Designing a minibinder against a plant EF-hand protein

Our target is an EF-hand domain-containing protein from Mesangiospermae, possibly just one domain of it: MMEKVSQYVRVFNHFDENGDGRISASELRQCVEAIGGKVSWAEAEALVEVLDSDNDGLVGLDDFVRFVEEGEEEEKVKELKEAFKMYEMEGCGCITAKSLKRMLGRLGECKSIDECETMIARFDLNGDGVLSFDEFRVMML

Our starting binder has 65 residues: QPEIKYLKEIIKTSKNGKKGKRIKITAIIILVMAKVFRSEDKDPGEKLYFLFLLQYLLVRLKNQQ

The predicted pose of the binder on its target:
């Protein structure tokens, strides 16, 4: 089973510049600027306040994870199906190495078809070289 | 990059209020995830999982609007 928390920690650590386990408004502003956006100091403080459950002016890892994972189970399954459909090619009902390569390319990742086949093979339960929605859902839940 | 432009537009134009702030936060998180995805050398299984998580959050964002 893949651990969701370890992936969230990686993202959280990109916000947490000083490594103290908390995200300040200053760190949020710096991250927004690093991704090509811009927010005012007041706006950054307001965003931190939305996430900050203990009102200490900082966002902890548990606040971050709670925000990302919020929502009802049925809504999450629906959203997983919608995400799966973004990988479909010509209505095939599955994720192929070709469709995965296309989506990786949109994020600036150059992978060969062979590499994409290797990625799929790690989660391909029935060994048919593609990922069904059931396989995708098992992977994500 | 259409997804990147879309997300930056959300950060720029999202409404005040609690819902608008949550949408903006989600967009910021997705952009950081995209940066992390590109900048870190992960094994193929971890990359695939992270890619799918990123796409899931993008769908959630679009549905919140």
């Amino acid at each position: 089973m893949m651990e969701k928390v370890s992936q969230y920690v990686r993202v959280f650590n990109h916000f947490d510049e000083n490594g103290d386990g908390r995200i300040s408004a200053s760190e949020l502003r710096q991250c927004v600027e690093a991704i090509g956006g811009k927010v005012s100091w007041a706006e950054a403080e307001a965003l931190v306040e939305v996430l900050d459950s203990d009102n200490d002016g900082l966002v902890g890892l548990d606040d971050f994870v709670r925000f990302v994972e919020e929502g009802e189970e049925e809504e999450k399954v629906k959203e997983l199906k919608e995400a799966f459909k973004m990988y479909e090619m010509e209505g095939c009902g599955c994720i192929t190495a070709k469709s995965l390569k296309r989506m990786l390319g949109r994020l600036g990742e150059c992978k060969s078809i062979d590499e994409c086949e290797t990625m799929i093979a790690r989660f391909d339960l029935n060994g048919d070289g593609v990922l069904s929605f059931d396989e995708f859902r098992v992977m994500m839940l | 990059q259409p997804e990147i432009k879309y997300l930056k537009e959300i950060i720029k134009t999202s409404k005040n209020g609690k819902k608008g702030k949550r949408i903006k936060i989600t967009a910021i998180i997705i952009l950081v995830m995209a940066k992390v995805f590109r900048s870190e050398d992960k094994d193929p299984g971890e990359k695939l999982y992270f890619l799918f998580l990123l796409q899931y959050l993008l769908v959630r964002l679009k549905n919140q609007q």

Every structure and binding effect here is computed, not measured.

We begin with L48->M. Think of it as neutral for predicted binding. In the binder's third helix, leucine sits against the target's L100, M119, F123 and M139. Methionine trades M139 for I120 and L131, apparently one greasy fit for another, so we keep leucine.

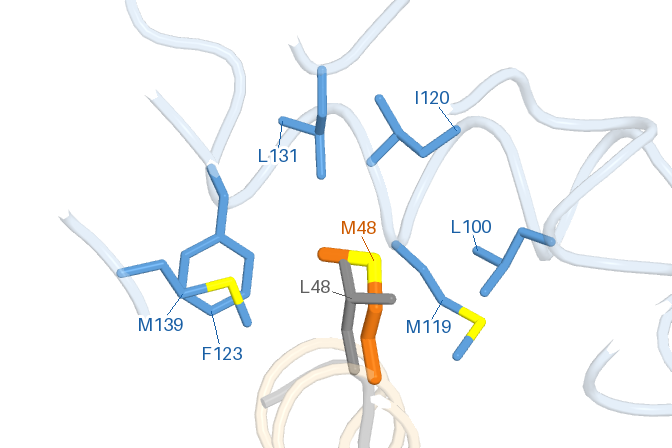
L48->M among target L100, M119, I120, F123, L131 and M139, with the old side chain gray, the new one orange and target residues blue. Dashes in these pictures mark polar contacts in a single prediction; some don't hold up in repeat predictions, and the text doesn't count them.

Assuming the binder acquires F37->V and F52->P, the complex is predicted to be about as stable as before. Valine loses the target's L104 and L107, and proline loses Y87, I95 and L131. Binder R38 gains a backbone hydrogen bond to target L107, but the contacts don't fully explain this tolerance. Neither substitution stays.

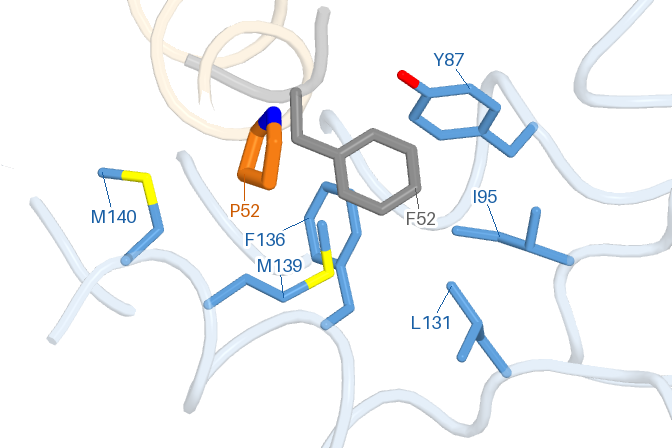
F52->P with target Y87, I95, L131, F136, M139 and M140.

The variant with V36->I and Q64->R is set against the best design so far, and its predicted binding is superior. In the second helix, isoleucine extends valine's contact with target H14 to R10 and V11. Near the binder's end, glutamine had no lasting partner, whereas arginine pairs with the target's acidic E75 and E79 and hydrogen-bonds to the E70 backbone. Either could be responsible, and both go forward.

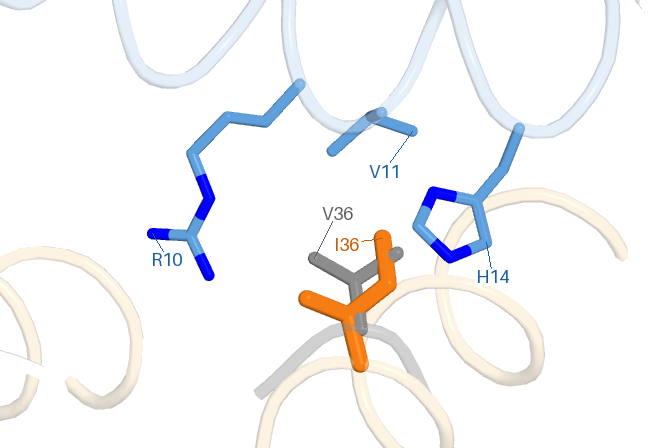
V36->I with target R10, V11 and H14.

Here is the call for R22->K with L51->V: predicted binding is flat. Lysine preserves arginine's salt bridge to target E70 and its contact with V50 and F67. Valine keeps target L104 and exchanges Y87 for L107. The chemistry changes little, and we leave both behind.

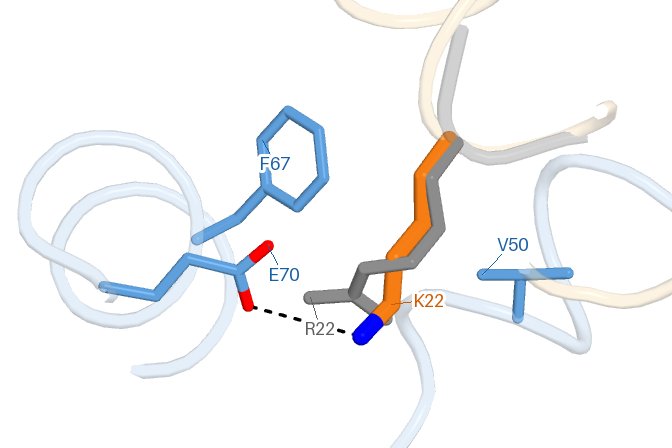
R22->K with target V50, F67 and E70.

Y49->F appears to have no real effect on modelled binding. Without the hydroxyl, the ring loses target M2 but still lies against K4, Q7, M139 and M140. The hydroxyl seems dispensable, though we keep tyrosine for now.

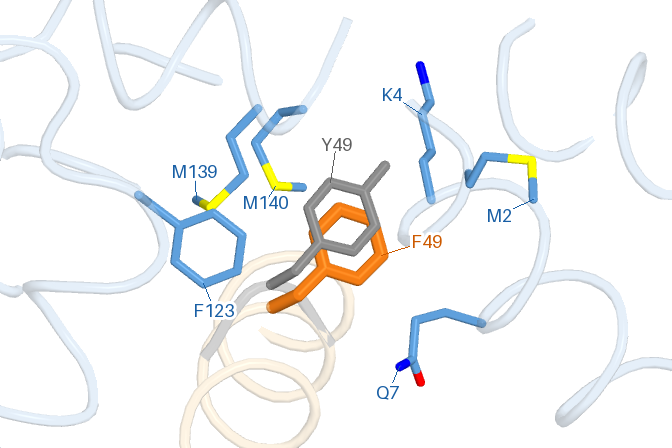
Y49->F with target M2, K4, Q7, F123, M139 and M140.

Think of R38->G with D43->F as a predicted downgrade. Position 38 only grazes target E109 either way, though glycine can loosen a helix. In the binder's loop, aspartate had a salt bridge to target R122, which phenylalanine gives up to lean on R10. Either change could be costly, and both are dropped.

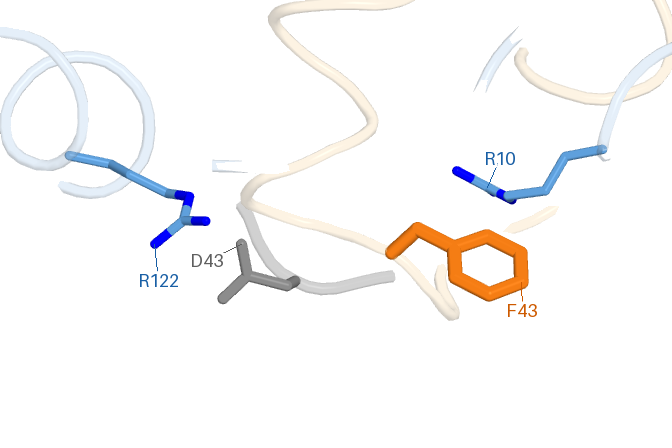
D43->F with target R10 and R122.

If the binder takes on I36->L and R60->W, we expect a less stable complex. Leucine keeps target V11 and H14 but loses R10. Arginine had hydrogen-bonded to the target's backbone at F67 and V68 and formed a salt bridge with E70, while tryptophan merely rests on E79. That polar loss is the likelier cause, and we discard the pair.

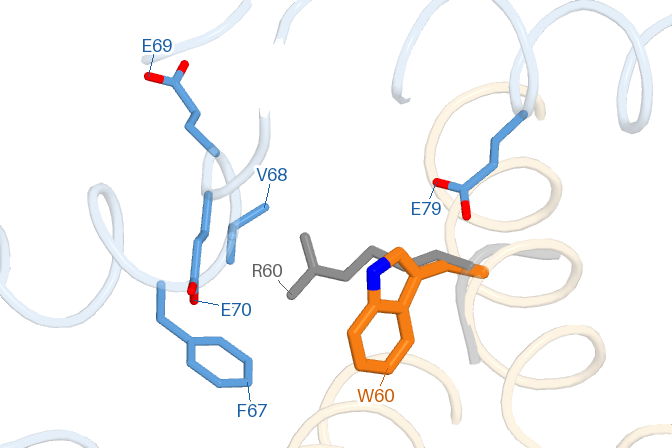
R60->W with target F67, V68, E69, E70 and E79.

Against the best design so far, the Y49->M variant shows superior predicted binding. Methionine gives up target M2 and M140, keeps K4, Q7 and M139, and reaches F123, while neighboring binder L48 regains target M139. Since phenylalanine made no difference, a flexible hydrophobic chain may fit here better than a rigid ring. We carry it forward.

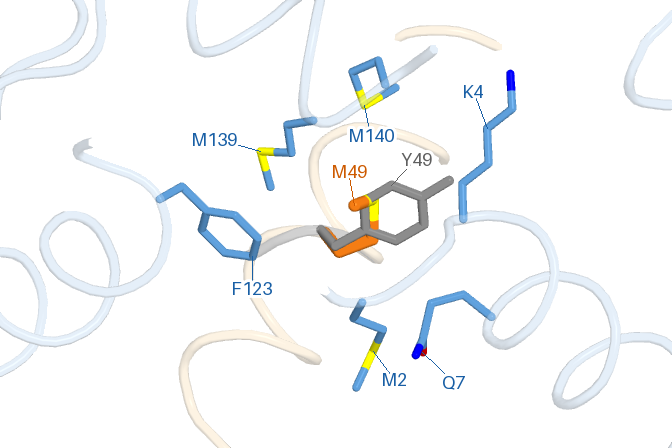
Y49->M with target M2, K4, Q7, F123, M139 and M140.

For R60->L, the call is that predicted binding is down. Leucine touches only target E79 and can supply neither the backbone hydrogen bonds nor the salt bridge to E70. This substitution comes alone, so it directly supports a role for arginine's charged, hydrogen-bonding tip. Arginine stays.

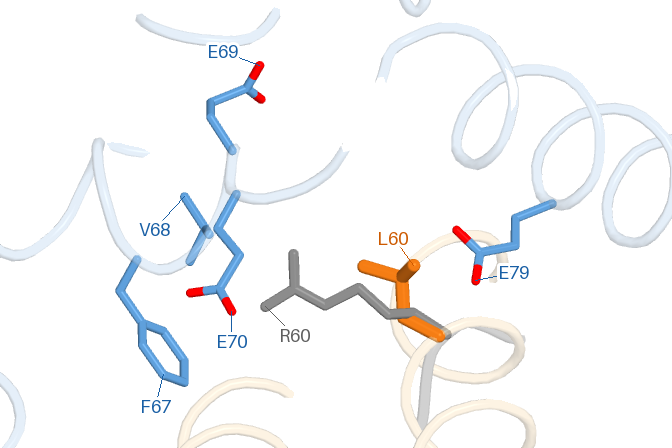
R60->L with target F67, V68, E69, E70 and E79.

I36->E with N63->H appears to impair modelled binding. Glutamate abandons isoleucine's snug contact with target V11 and H14, and only brushes R10 and H14. Histidine keeps asparagine's hydrogen bond to target E82 and adds contact with E79. Suspicion therefore falls on the lost hydrophobic packing, but neither is kept.

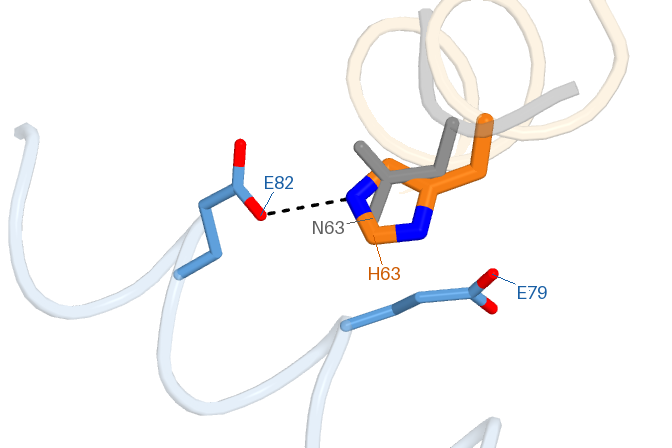
N63->H with target E79 and E82.

Think of I29->N with L48->Y as a large downgrade in predicted binding. Isoleucine had nestled against target F64 and F67, and leucine against L100, M119, F123 and M139. The variant has no reliable placement on the target, so we cannot read new contacts. A polar amide and a bulky ring may each suit their hydrophobic sites poorly. We drop both.

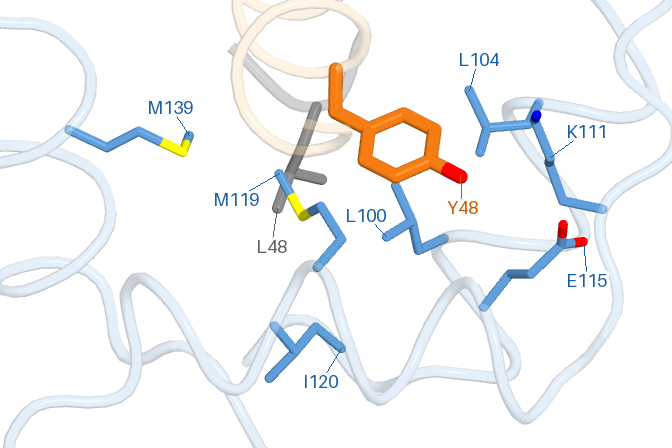
L48->Y with target L100, L104, K111, E115, M119, I120 and M139.

Assuming the binder acquires P44->E and R60->D, the modelled complex is less stable. Glutamate loses proline's contact with target T118, keeps M119 and gains a salt bridge to K111. Aspartate, however, forfeits arginine's polar network and puts negative charge beside target E79. That fits the earlier losses at position 60, and the pair is set aside.

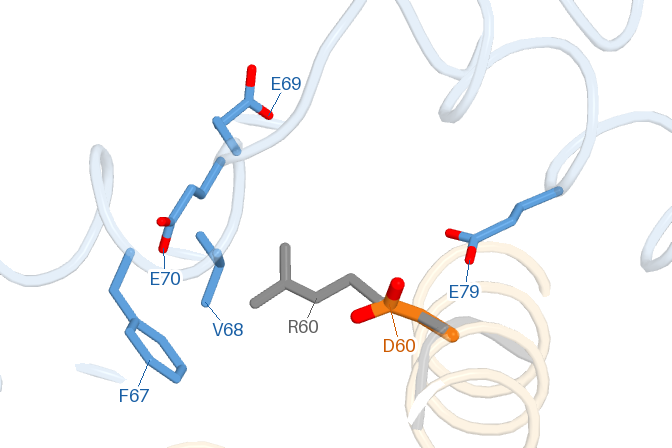
R60->D with target F67, V68, E69, E70 and E79.

Next we compare the K8->L and L51->H variant with the best design so far, and predicted binding is superior. In the first helix, leucine stays on target G36 but loses lysine's hydrogen bond to the I35 backbone. Histidine retains the packing on target Y87 and L104, adds M103 and hydrogen-bonds to Y87. A ring that can both pack and bond plausibly suits this spot, though we cannot separate the substitutions. Both go forward.

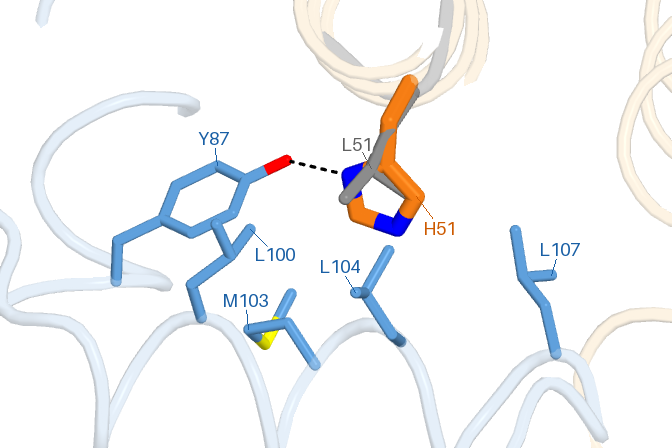
L51->H with target Y87, L100, M103, L104 and L107.

The call for I29->M with D43->N is that predicted binding is sharply down. Methionine keeps target F64 and F67 but swaps F15 for V68. Asparagine reduces the salt bridge with target R122 to a hydrogen bond. These modest shifts don't fully explain so large a drop, although both positions have figured in earlier losses. We keep neither.

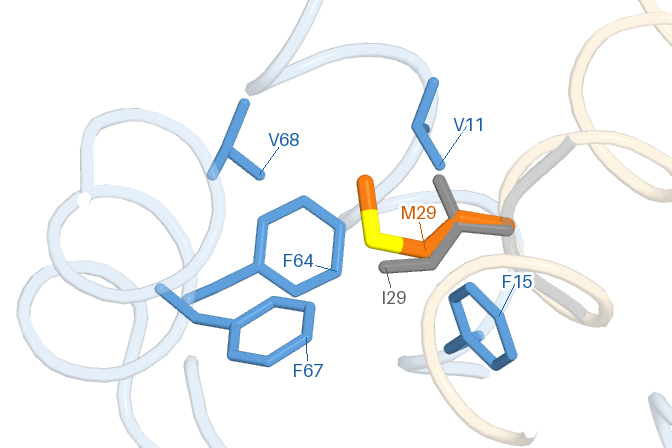
I29->M with target V11, F15, F64, F67 and V68.

S39->K appears to leave predicted binding unchanged. At the end of the binder's second helix, neither serine nor lysine makes lasting contact with the target, so the added charge presumably has nothing to act on. Serine stays.

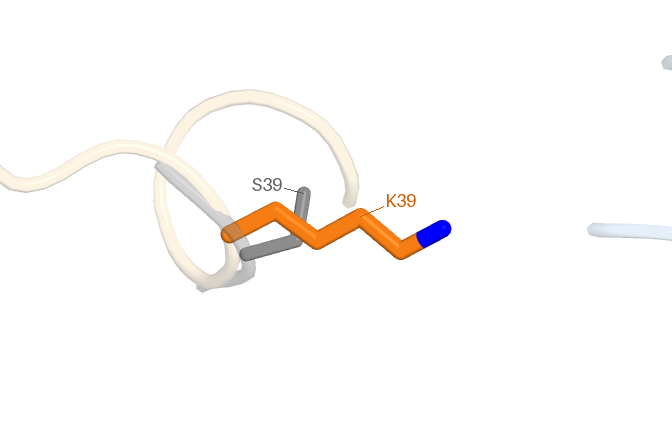
S39->K, with no target residue close enough to be drawn.

Think of E46->Q with F50->L as neutral for expected binding. Glutamate only skims target Q7 and R10, and glutamine does much the same, adding S6. Leucine keeps phenylalanine's contact with target Q7 but loses V11. These contacts seem to count for little, and we adopt neither change.

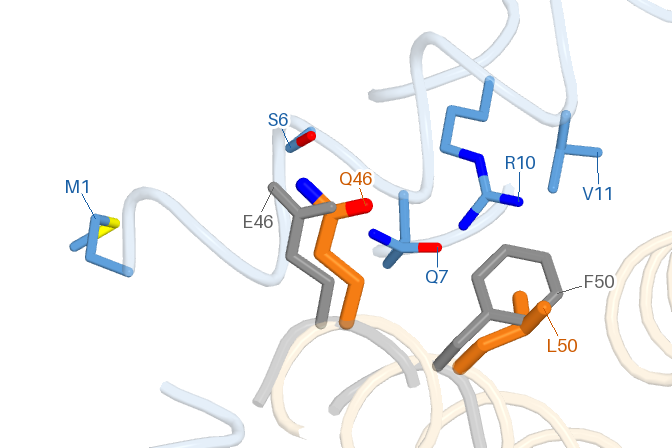
F50->L and E46->Q with target M1, S6, Q7, R10 and V11.

The best design overall carries K8->L, V36->I, Y49->M, L51->H and Q64->R, and is predicted to bind far better than the start, with a confidently modelled interface: QPEIKYLLEIIKTSKNGKKGKRIKITAIIILVMAKIFRSEDKDPGEKLMFHFLLQYLLVRLKNRQ

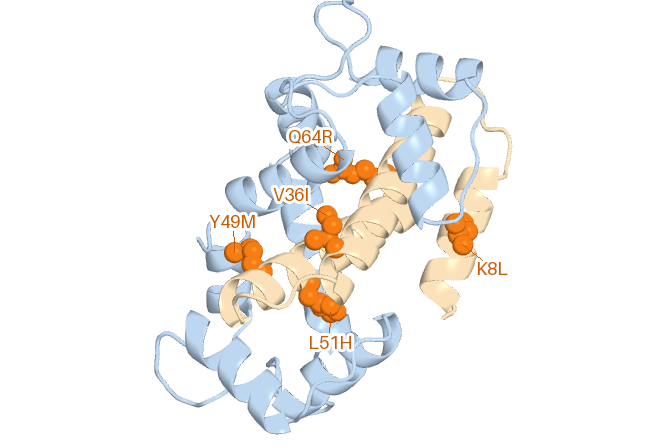
The whole final complex, with the target pale blue, the binder pale orange and side chains that differ from the start as orange spheres.

So what does this target want? The predictions favor hydrophobic faces on the binder's second and third helices. On the second, I25, I28 and I29 cover the target's patch around F15, L47, F64 and F67, and I36 meets V11 and H14. On the third, they favor leucine or methionine at 48 and flexible methionine at 49, both near target M139, and histidine at 51, within hydrogen-bonding reach of target Y87. Binder F52 packs widely nearby, though one variant tolerates its loss.

Around that core, the predictions favor matched charges: binder R60 and R64 against the target's acidic stretch from E70 to E79, and binder D43 opposite target R122. The clearest thing to avoid is replacing R60. With less certainty, because the substitutions came in pairs, they also argue against changing I29, removing the charge at 43, or placing glutamate at 36 or tyrosine at 48.